The target is a type II toxin-antitoxin system RelE/ParE family toxin from Actinomycetes.

Target sequence: MPERQIRFPEQAWQQVEALPQRLRWTVQRAIFHLLDEPVPTLADPFPPGDPLPGAYELHLPADGVTIWYVVTPHDGNEVISIQLVRVDT

Starting minibinder: NKIKEFLEEVKKIMKKLKSGKGSEKKIVEDLIEVAEEIIEEIDLSDEEEEFLKKFLNKLEKFRKSGSENPKDILKFFLSFLINLLEDQ

Structure prediction before any mutation:
């Protein structure tokens, strides 16, 4: 089975590191799960109404966090690029 | 005490990865070793232990696959370990 990879652009990396520790843990576990299931039940195509190919928004509603990411094919594998981590207001 | 020793070890591995001076293969081996020691020596919850074992499985597959440019996923795994240890 191909191994999925994570790309973590600097902006998204900084957003995760800036989270309170409780939310960082929750977000890290959710991102880790994407390596096994890139489009889980709580992920919706993004943007709403006119989604980009492979773009998803993962919702963590109990924690008030949203993760925007893109799944792209690369040499028979999938690359998961974490684009934005946002605390919902 | 033991948690602080593991934190120092994981942060040292992170520093090697960020500097770019260490072999990525050696970094993966070091990360697997420290994760196994954490499972054995730290009293983790069942959930924490399950995640760390899945983490180890991913690292082993990663080592065998020879993925190009593993730096981001290794940084993610090291950050995961730091957060786990700090929560103890």
């Amino acid at each position: 089975m191909p191994e999925r990879q994570i790309r973590f652009p600097e902006q998204a990396w900084q957003q995760v590191e800036a989270l309170p520790q409780r939310l960082r843990w929750t977000v890290q576990r959710a991102i880790f799960h994407l390596l096994d299931e890139p489009v889980p039940t709580l992920a919706d195509p993004f943007p709403p109404g006119d989604p980009l190919p492979g773009a998803y928004e993962l919702h963590l509603p109990a924690d008030g966090v949203t993760i925007w990411y893109v799944v792209t094919p690369h040499d028979g594998n999938e690359v998961i690029s974490i684009q934005l981590v946002r605390v919902d207001t | 005490n033991k948690i602080k020793e593991f934190l120092e070890e994981v942060k040292k591995i992170m520093k090697k990865l960020k500097s770019g001076k260490g072999s990525e293969k050696k970094i993966v081996e070091d990360l697997i070793e420290v994760a196994e020691e954490i499972i054995e020596e730290i009293d983790l919850s069942d959930e924490e232990e399950e995640f760390l074992k899945k983490f180890l499985n991913k690292l082993e597959k990663f080592r065998k696959s020879g993925s190009e440019n593993p730096k981001d996923i290794l940084k993610f795994f090291l950050s995961f370990l730091i957060n786990l240890l700090e929560d103890q």

All structures and binding effects described here are computed predictions, and none has been measured.

## Phe51 and Lys75

What happens with aspartate in place of the binder's Phe51 and methionine in place of Lys75? Phe51 rests against the target's Arg29 and Phe32, and Lys75 against its Trp13. Predicted binding is reduced, with no reliable docking arrangement. Putting a charge beside Phe32 may be costly, though either mutation could be responsible.

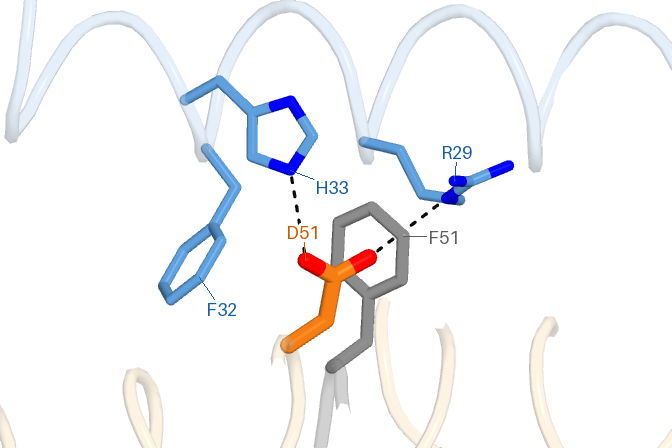
Aspartate replaces Phe51 near Arg29, Phe32 and His33, with the old side chain gray, the new one orange and target residues blue. Only one of the repeated predictions is pictured each time, with dashes for its possible hydrogen bonds; the text follows the consensus of the predictions, so the two can differ.

## Glu68

Does glutamine in place of Glu68 matter? This binder loop residue only grazes the target's Gln5 and His74. The mutation is predicted to be deleterious, leaving the binder's placement uncertain. Such faint contacts do not explain why.

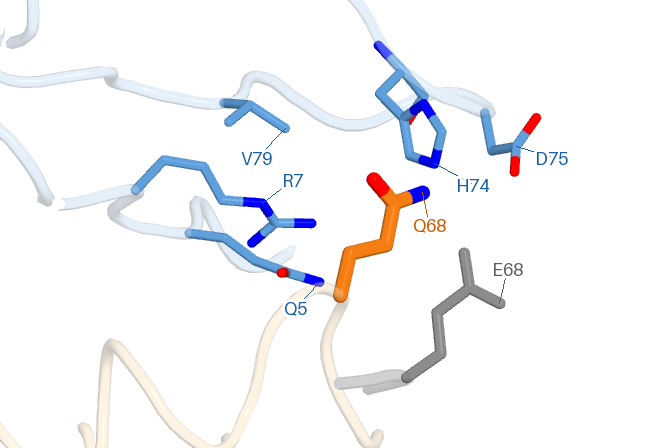
Glutamine replaces Glu68 near Gln5, His74 and Asp75, with the variant overlaid on the earlier pose.

## Phe51

Can histidine in place of Phe51 serve against the target's Arg29 and Phe32? By the model, this variant is less likely to bind, and no convincing complex emerges. The more polar ring probably makes a poorer partner for Phe32.

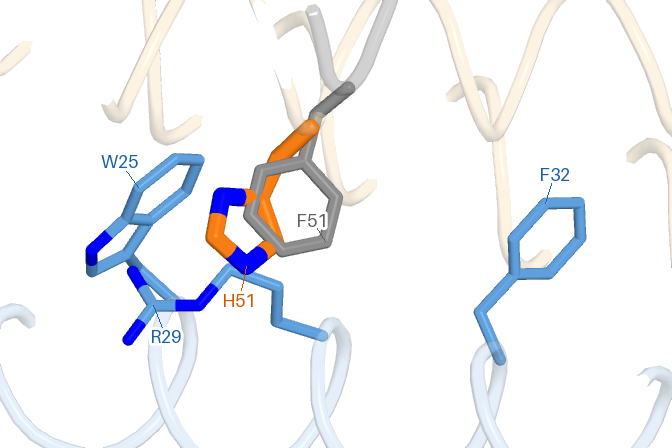
Histidine replaces Phe51 near Trp25, Arg29 and Phe32.

## Phe77 and Asn83

What about isoleucine in place of Phe77 and leucine in place of Asn83? Phe77 lies against the target's Phe32 and Leu35, while Asn83 hydrogen-bonds to its Gln28 and, through backbone, Gln21. The pair is predicted to be harmful, and the docking becomes unreliable. Lost aromatic packing or lost side-chain hydrogen bonding could be the cause.

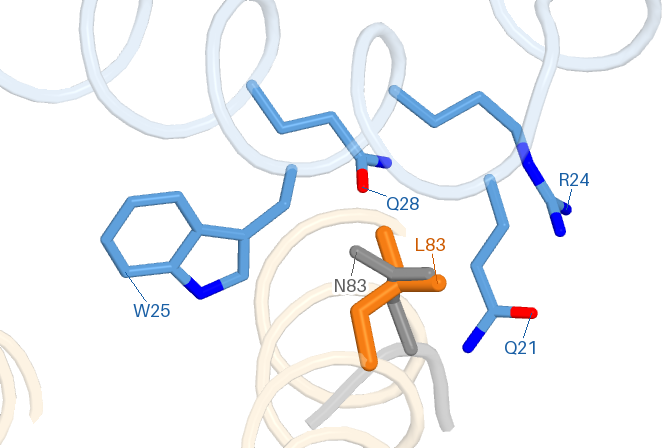
Leucine replaces Asn83 near Gln21, Arg24, Trp25 and Gln28.

## Lys75

How does arginine in place of Lys75, which leans on the target's Trp13, fare? Predicted binding is greatly improved. Arg75 keeps that contact, adds a salt bridge to Glu10 and hydrogen-bonds to the backbone of Phe8. Its broad, flat guanidinium group probably bridges partners that lysine's amine does not. This variant becomes the template for further mutations.

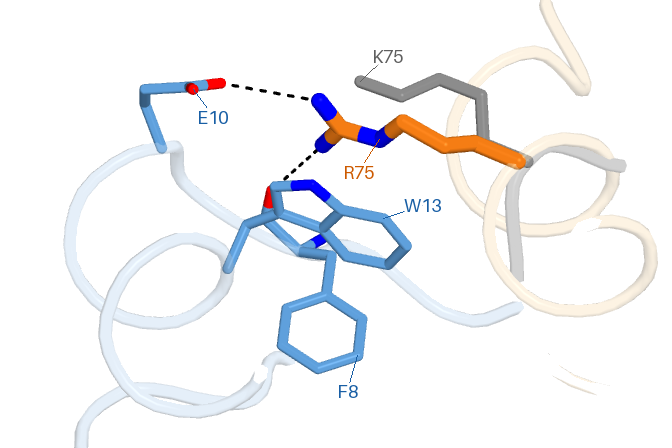
Arginine replaces Lys75 beside Phe8, Glu10 and Trp13.

## Leu44

Is anything changed by valine in place of Leu44, a loop residue with no lasting target contact? The variant is predicted to bind more weakly. Valine also stays clear of the target, but the binder's Ile73 loses contact with the target's Ile6, so the effect may be indirect.

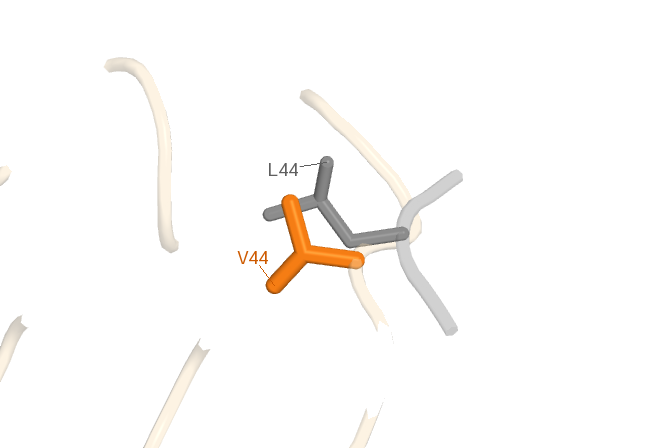
Valine replaces Leu44, with no target residue close enough to show.

## Phe76

What does tyrosine in place of Phe76 do? This helix 4 residue nestles among the target's Ile6, Phe8, Gln28, Ile31 and Phe32. The mutation is predicted to be strongly deleterious, and the model finds no dependable binding position. The largely hydrophobic pocket probably has little room for an added hydroxyl.

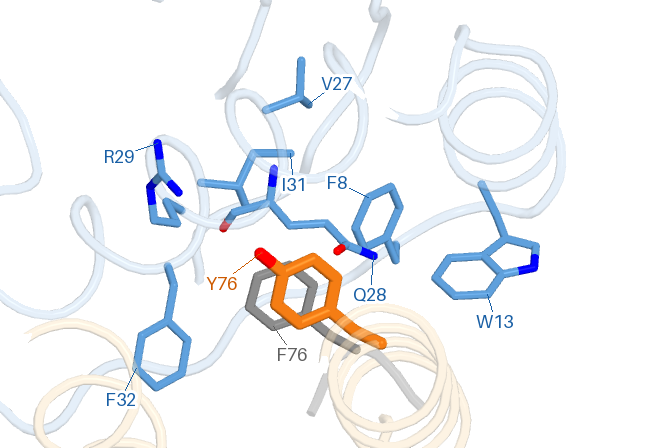
Tyrosine replaces Phe76 among Phe8, Trp13, Gln28, Ile31 and Phe32.

## Lys58

What follows from glutamate in place of Lys58? In the template, this helix 3 lysine forms a salt bridge with the target's Glu3 and touches Leu35. Predicted binding is sharply reduced, with no trustworthy pose. Reversing the charge likely turns attraction to Glu3 into repulsion.

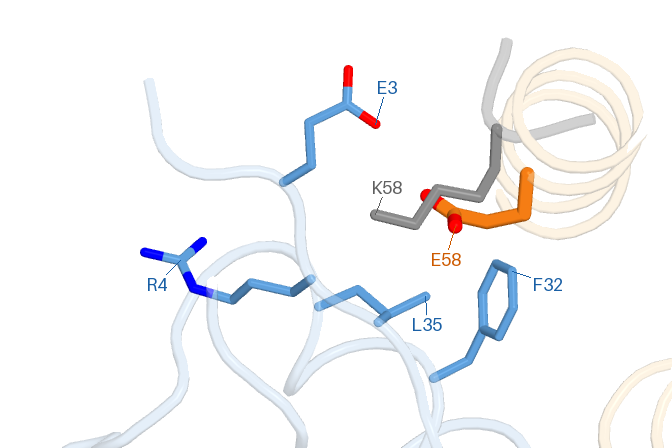
Glutamate replaces Lys58 near Glu3, Arg4, Phe32 and Leu35.

## Asn1

Does serine in place of Asn1, at the binder's tip and without steady target contact, make a difference? Predicted binding is essentially unchanged, and the template stays. Serine finds no partner either. The binder's Ile73 again slips off the target's Ile6, so that loss alone is unlikely to explain the Leu44 result.

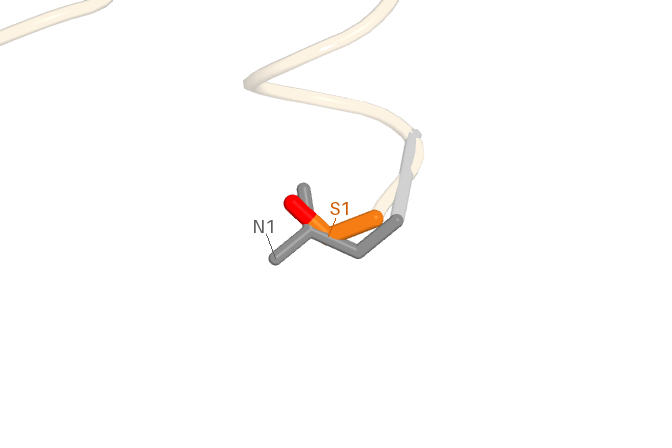
Serine replaces Asn1, too far from the target for any of its residues to appear.

## Leu78 and Phe80

How does helix 4 take alanine in place of Leu78 and leucine in place of Phe80? Leu78 has no stable target contact, and Phe80 sits against the target's Trp25. This variant is predicted to bind much more tightly and becomes the template.

Ala78 stays out of the interface, while Leu80 settles against the target's Gln28 and Phe32. The binder's Phe51 now reaches Trp25, Ile73 meets Gln5 and Glu86 meets Gln21, although the salt bridges from Glu47 to Arg29 and Lys61 to Glu3 disappear. Smaller side chains may let the helices seat better, but neither mutation can be credited alone.

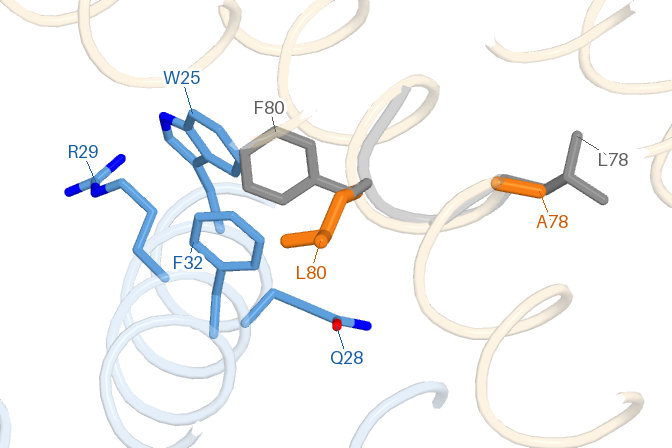
Leucine replaces Phe80 and alanine replaces Leu78, shown with Trp25, Gln28, Arg29 and Phe32.

## Arg75 and Asp87

What comes of histidine in place of Arg75 and proline in place of Asp87? Arg75 engages the target's Phe8, Glu10 and Trp13, and Asp87 touches its Trp25. Together they are predicted to be harmful. His75 retains only Trp13, while Pro87 makes a backbone hydrogen bond with Gln21. Losing arginine's polar contacts may hurt, as may proline's distortion of the helix end.

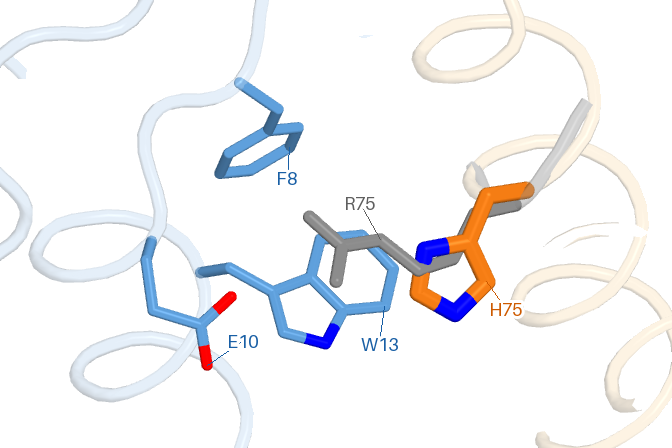
Histidine replaces Arg75 beside Phe8, Glu10 and Trp13.

## Phe55 and Ile73

What is the effect of leucine in place of Phe55 and threonine in place of Ile73? Phe55 only brushes the target's Phe32, and Ile73 lies against its Gln5 and Ile6. The combination is predicted to be beneficial and is carried forward as the template.

Leu55 fits against Phe32, and Thr73 hydrogen-bonds to Gln5 and the backbone of Ile6. Elsewhere, the binder's Lys61 regains Glu3, Glu68 makes a backbone hydrogen bond with Gln5, and Phe76 reaches Trp13. A hydroxyl plausibly suits the target's exposed strand, though leucine's packing may contribute too.

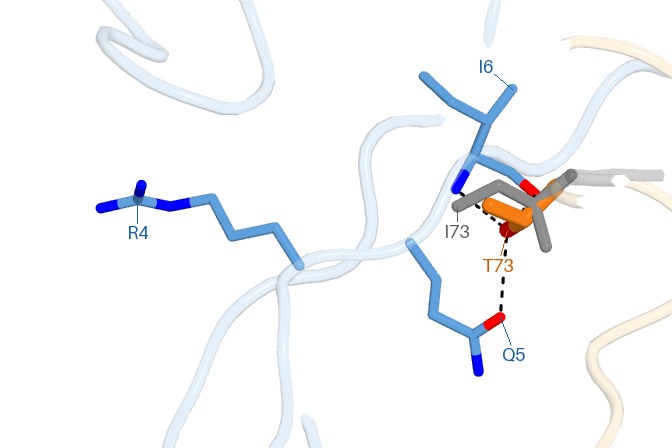
Threonine replaces Ile73 alongside Arg4, Gln5 and Ile6.

## Lys26 and Ser65

How about glutamate in place of Lys26 and arginine in place of Ser65? Lys26 has no regular target partner, and Ser65 skims the target's Met1. The pair is predicted to be neutral and is not kept. Glu26 remains unengaged, while Arg65 hydrogen-bonds to the backbone of Met1, a chain end perhaps too mobile to offer much.

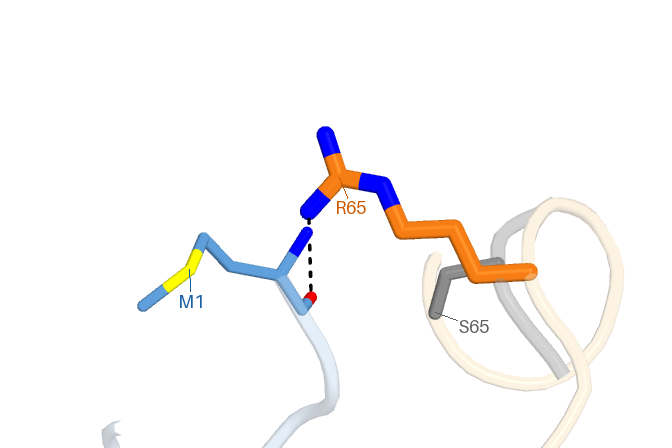
Arginine replaces Ser65 near Met1.

## Lys54

What happens with alanine in place of Lys54, which lies against the target's Phe32? The mutation is predicted to be harmless but brings no gain, so the template stands. Alanine still touches Phe32, suggesting that the long chain and its charge are dispensable. The binder's Phe76 loses Trp13 without apparent cost.

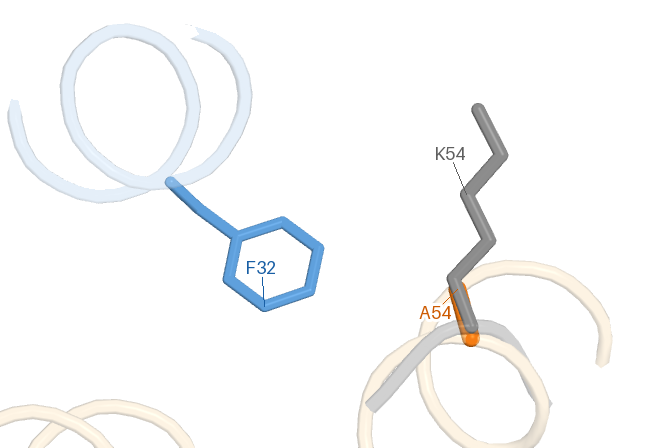
Alanine replaces Lys54 next to Phe32.

## Ser65 and Phe76

What if arginine in place of Ser65 accompanies leucine in place of Phe76? Ser65 is in faint contact with the target's Met1, while Phe76 fills the pocket around its Phe8 and Ile31. Predicted binding is about the same, and the template is retained.

Leu76 keeps only Gln28, and Arg65 takes over the salt bridge to Glu3 from the binder's Lys61. A smaller hydrophobic residue seems tolerable at 76, although Arg65 could be masking a cost.

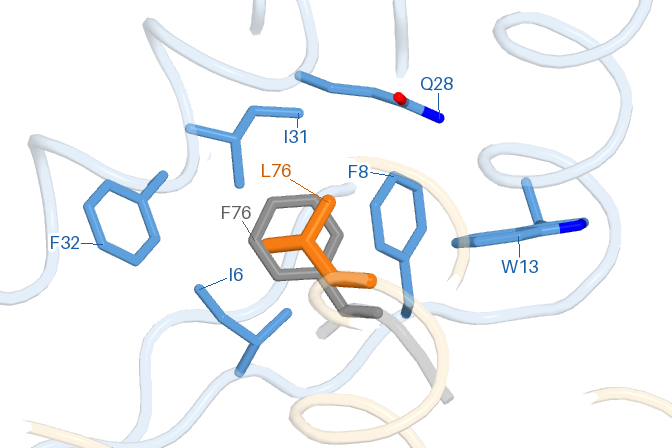
Leucine replaces Phe76 among Ile6, Phe8, Trp13, Gln28, Ile31 and Phe32.

## Phe51 and Glu68

How do methionine in place of Phe51 and histidine in place of Glu68 perform? Phe51 contacts the target's Trp25 and Phe32, while Glu68 makes a backbone hydrogen bond with Gln5 and sits near the like-charged Asp75. The model rates this variant about as likely to bind as the template, which stays.

Met51 keeps both partners and adds Arg29, and His68 preserves the hydrogen bond without the negative charge. Given the aspartate and histidine results, position 51 seems to need hydrophobicity more than a ring.

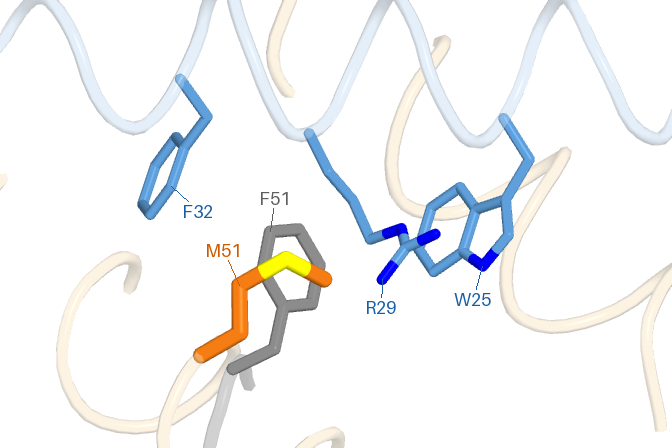
Methionine replaces Phe51 near Trp25, Arg29 and Phe32.

## Glu47 and Phe76

What results from serine in place of Glu47 and tryptophan in place of Phe76? In this template, Glu47 forms a salt bridge with the target's Arg29, and Phe76 occupies the hydrophobic pocket. The variant is predicted to bind far more weakly.

Ser47 loses its partner. Trp76 reaches the target's Leu35 and hydrogen-bonds to Gln28, but the binder's Lys61, Glu68 and Asp72 lose contacts with Glu3, Gln5 and Arg7, respectively. The bulkier ring may lever the binder off that stretch, though the missing salt bridge could also matter.

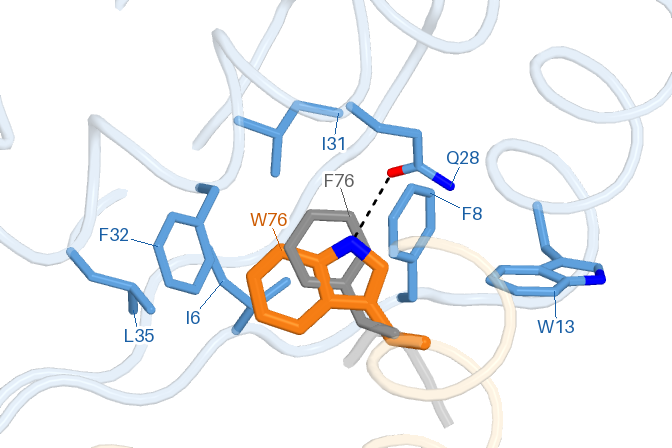
Tryptophan replaces Phe76 among Ile6, Phe8, Trp13, Gln28, Ile31, Phe32 and Leu35.

## Arg75 and Asp87

What do lysine in place of Arg75 and serine in place of Asp87 do? Arg75 still engages the target's Phe8, Glu10 and Trp13, and Asp87 now pairs with its Arg22. Predicted binding is little changed, and neither mutation is kept.

Lys75 touches only Trp13, and Ser87 hardly reaches Gln21. The binder's Leu80 gains Trp25 and Asn83 gains a hydrogen bond to Gln21, which may compensate. Arginine's earlier advantage appears to depend on the surrounding design.

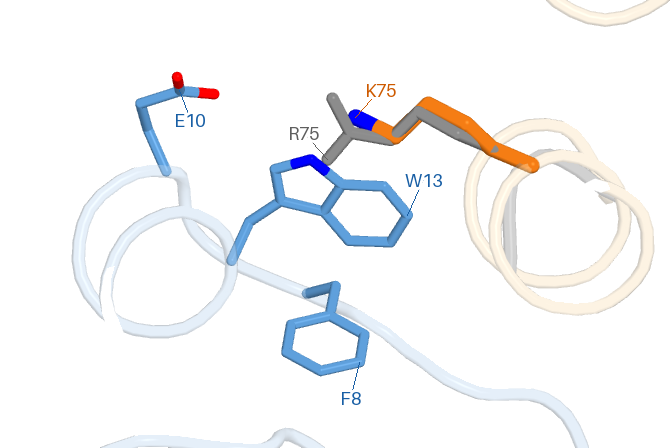
Lysine replaces Arg75 beside Phe8, Glu10 and Trp13.

## Ser67 and Asn83

What about tyrosine in place of both Ser67 and Asn83? Ser67 hydrogen-bonds to the target's Gln5, while Asn83 hydrogen-bonds to its Arg24 and Gln28 and touches Trp25. The mutations are jointly predicted to be neutral, leaving the template in place. Tyr67 lies against Glu3 and Gln5, and Tyr83 against Arg24, Trp25 and Gln28, so packing may offset the lost hydrogen bonds.

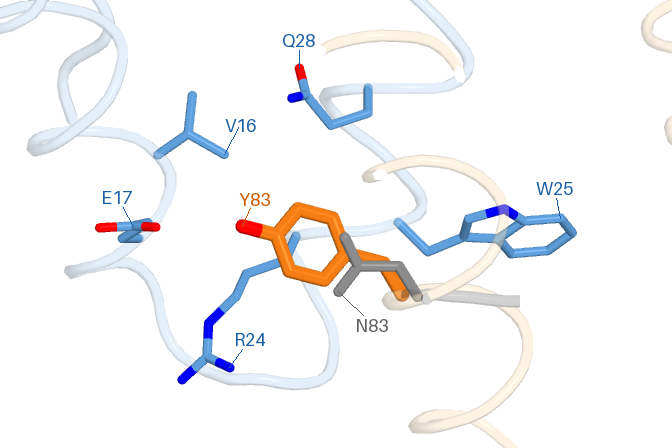
Tyrosine replaces Asn83 near Arg24, Trp25 and Gln28.

## What this target wants

The best design carries Leu55, Thr73, Arg75, Ala78 and Leu80. It has a confidently modelled interface and is predicted to bind far better than the starting minibinder.

Final sequence: NKIKEFLEEVKKIMKKLKSGKGSEKKIVEDLIEVAEEIIEEIDLSDEEEEFLKKLLNKLEKFRKSGSENPKDTLRFFASLLINLLEDQ

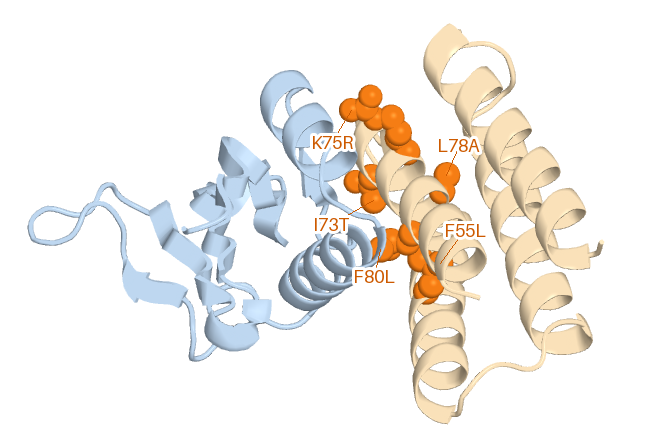
The final complex shows the target in pale blue and the binder in pale orange, with side chains that differ from the start as orange spheres.

The predictions favor a hydrophobic face on binder helices 3 and 4, with Phe51, Leu55, Phe76, Phe77 and Leu80 gathered around the target's Phe32. Position 51 suits phenylalanine or methionine, and position 76 suits phenylalanine or possibly leucine. Leucines at 55 and 80 belong to improved variants, each alongside another mutation.

Around that core, the predictions favor polar partners: lysine at 58 near the target's acidic Glu3 and Asp36, threonine at 73 along Gln5 and Ile6, and arginine at 75 across Phe8, Glu10 and Trp13, though lysine can suffice there in some settings. They argue against negative charge at 58, polar residues at 51, and tyrosine or probably tryptophan at 76. Extra contacts at the rim do not by themselves improve predicted binding.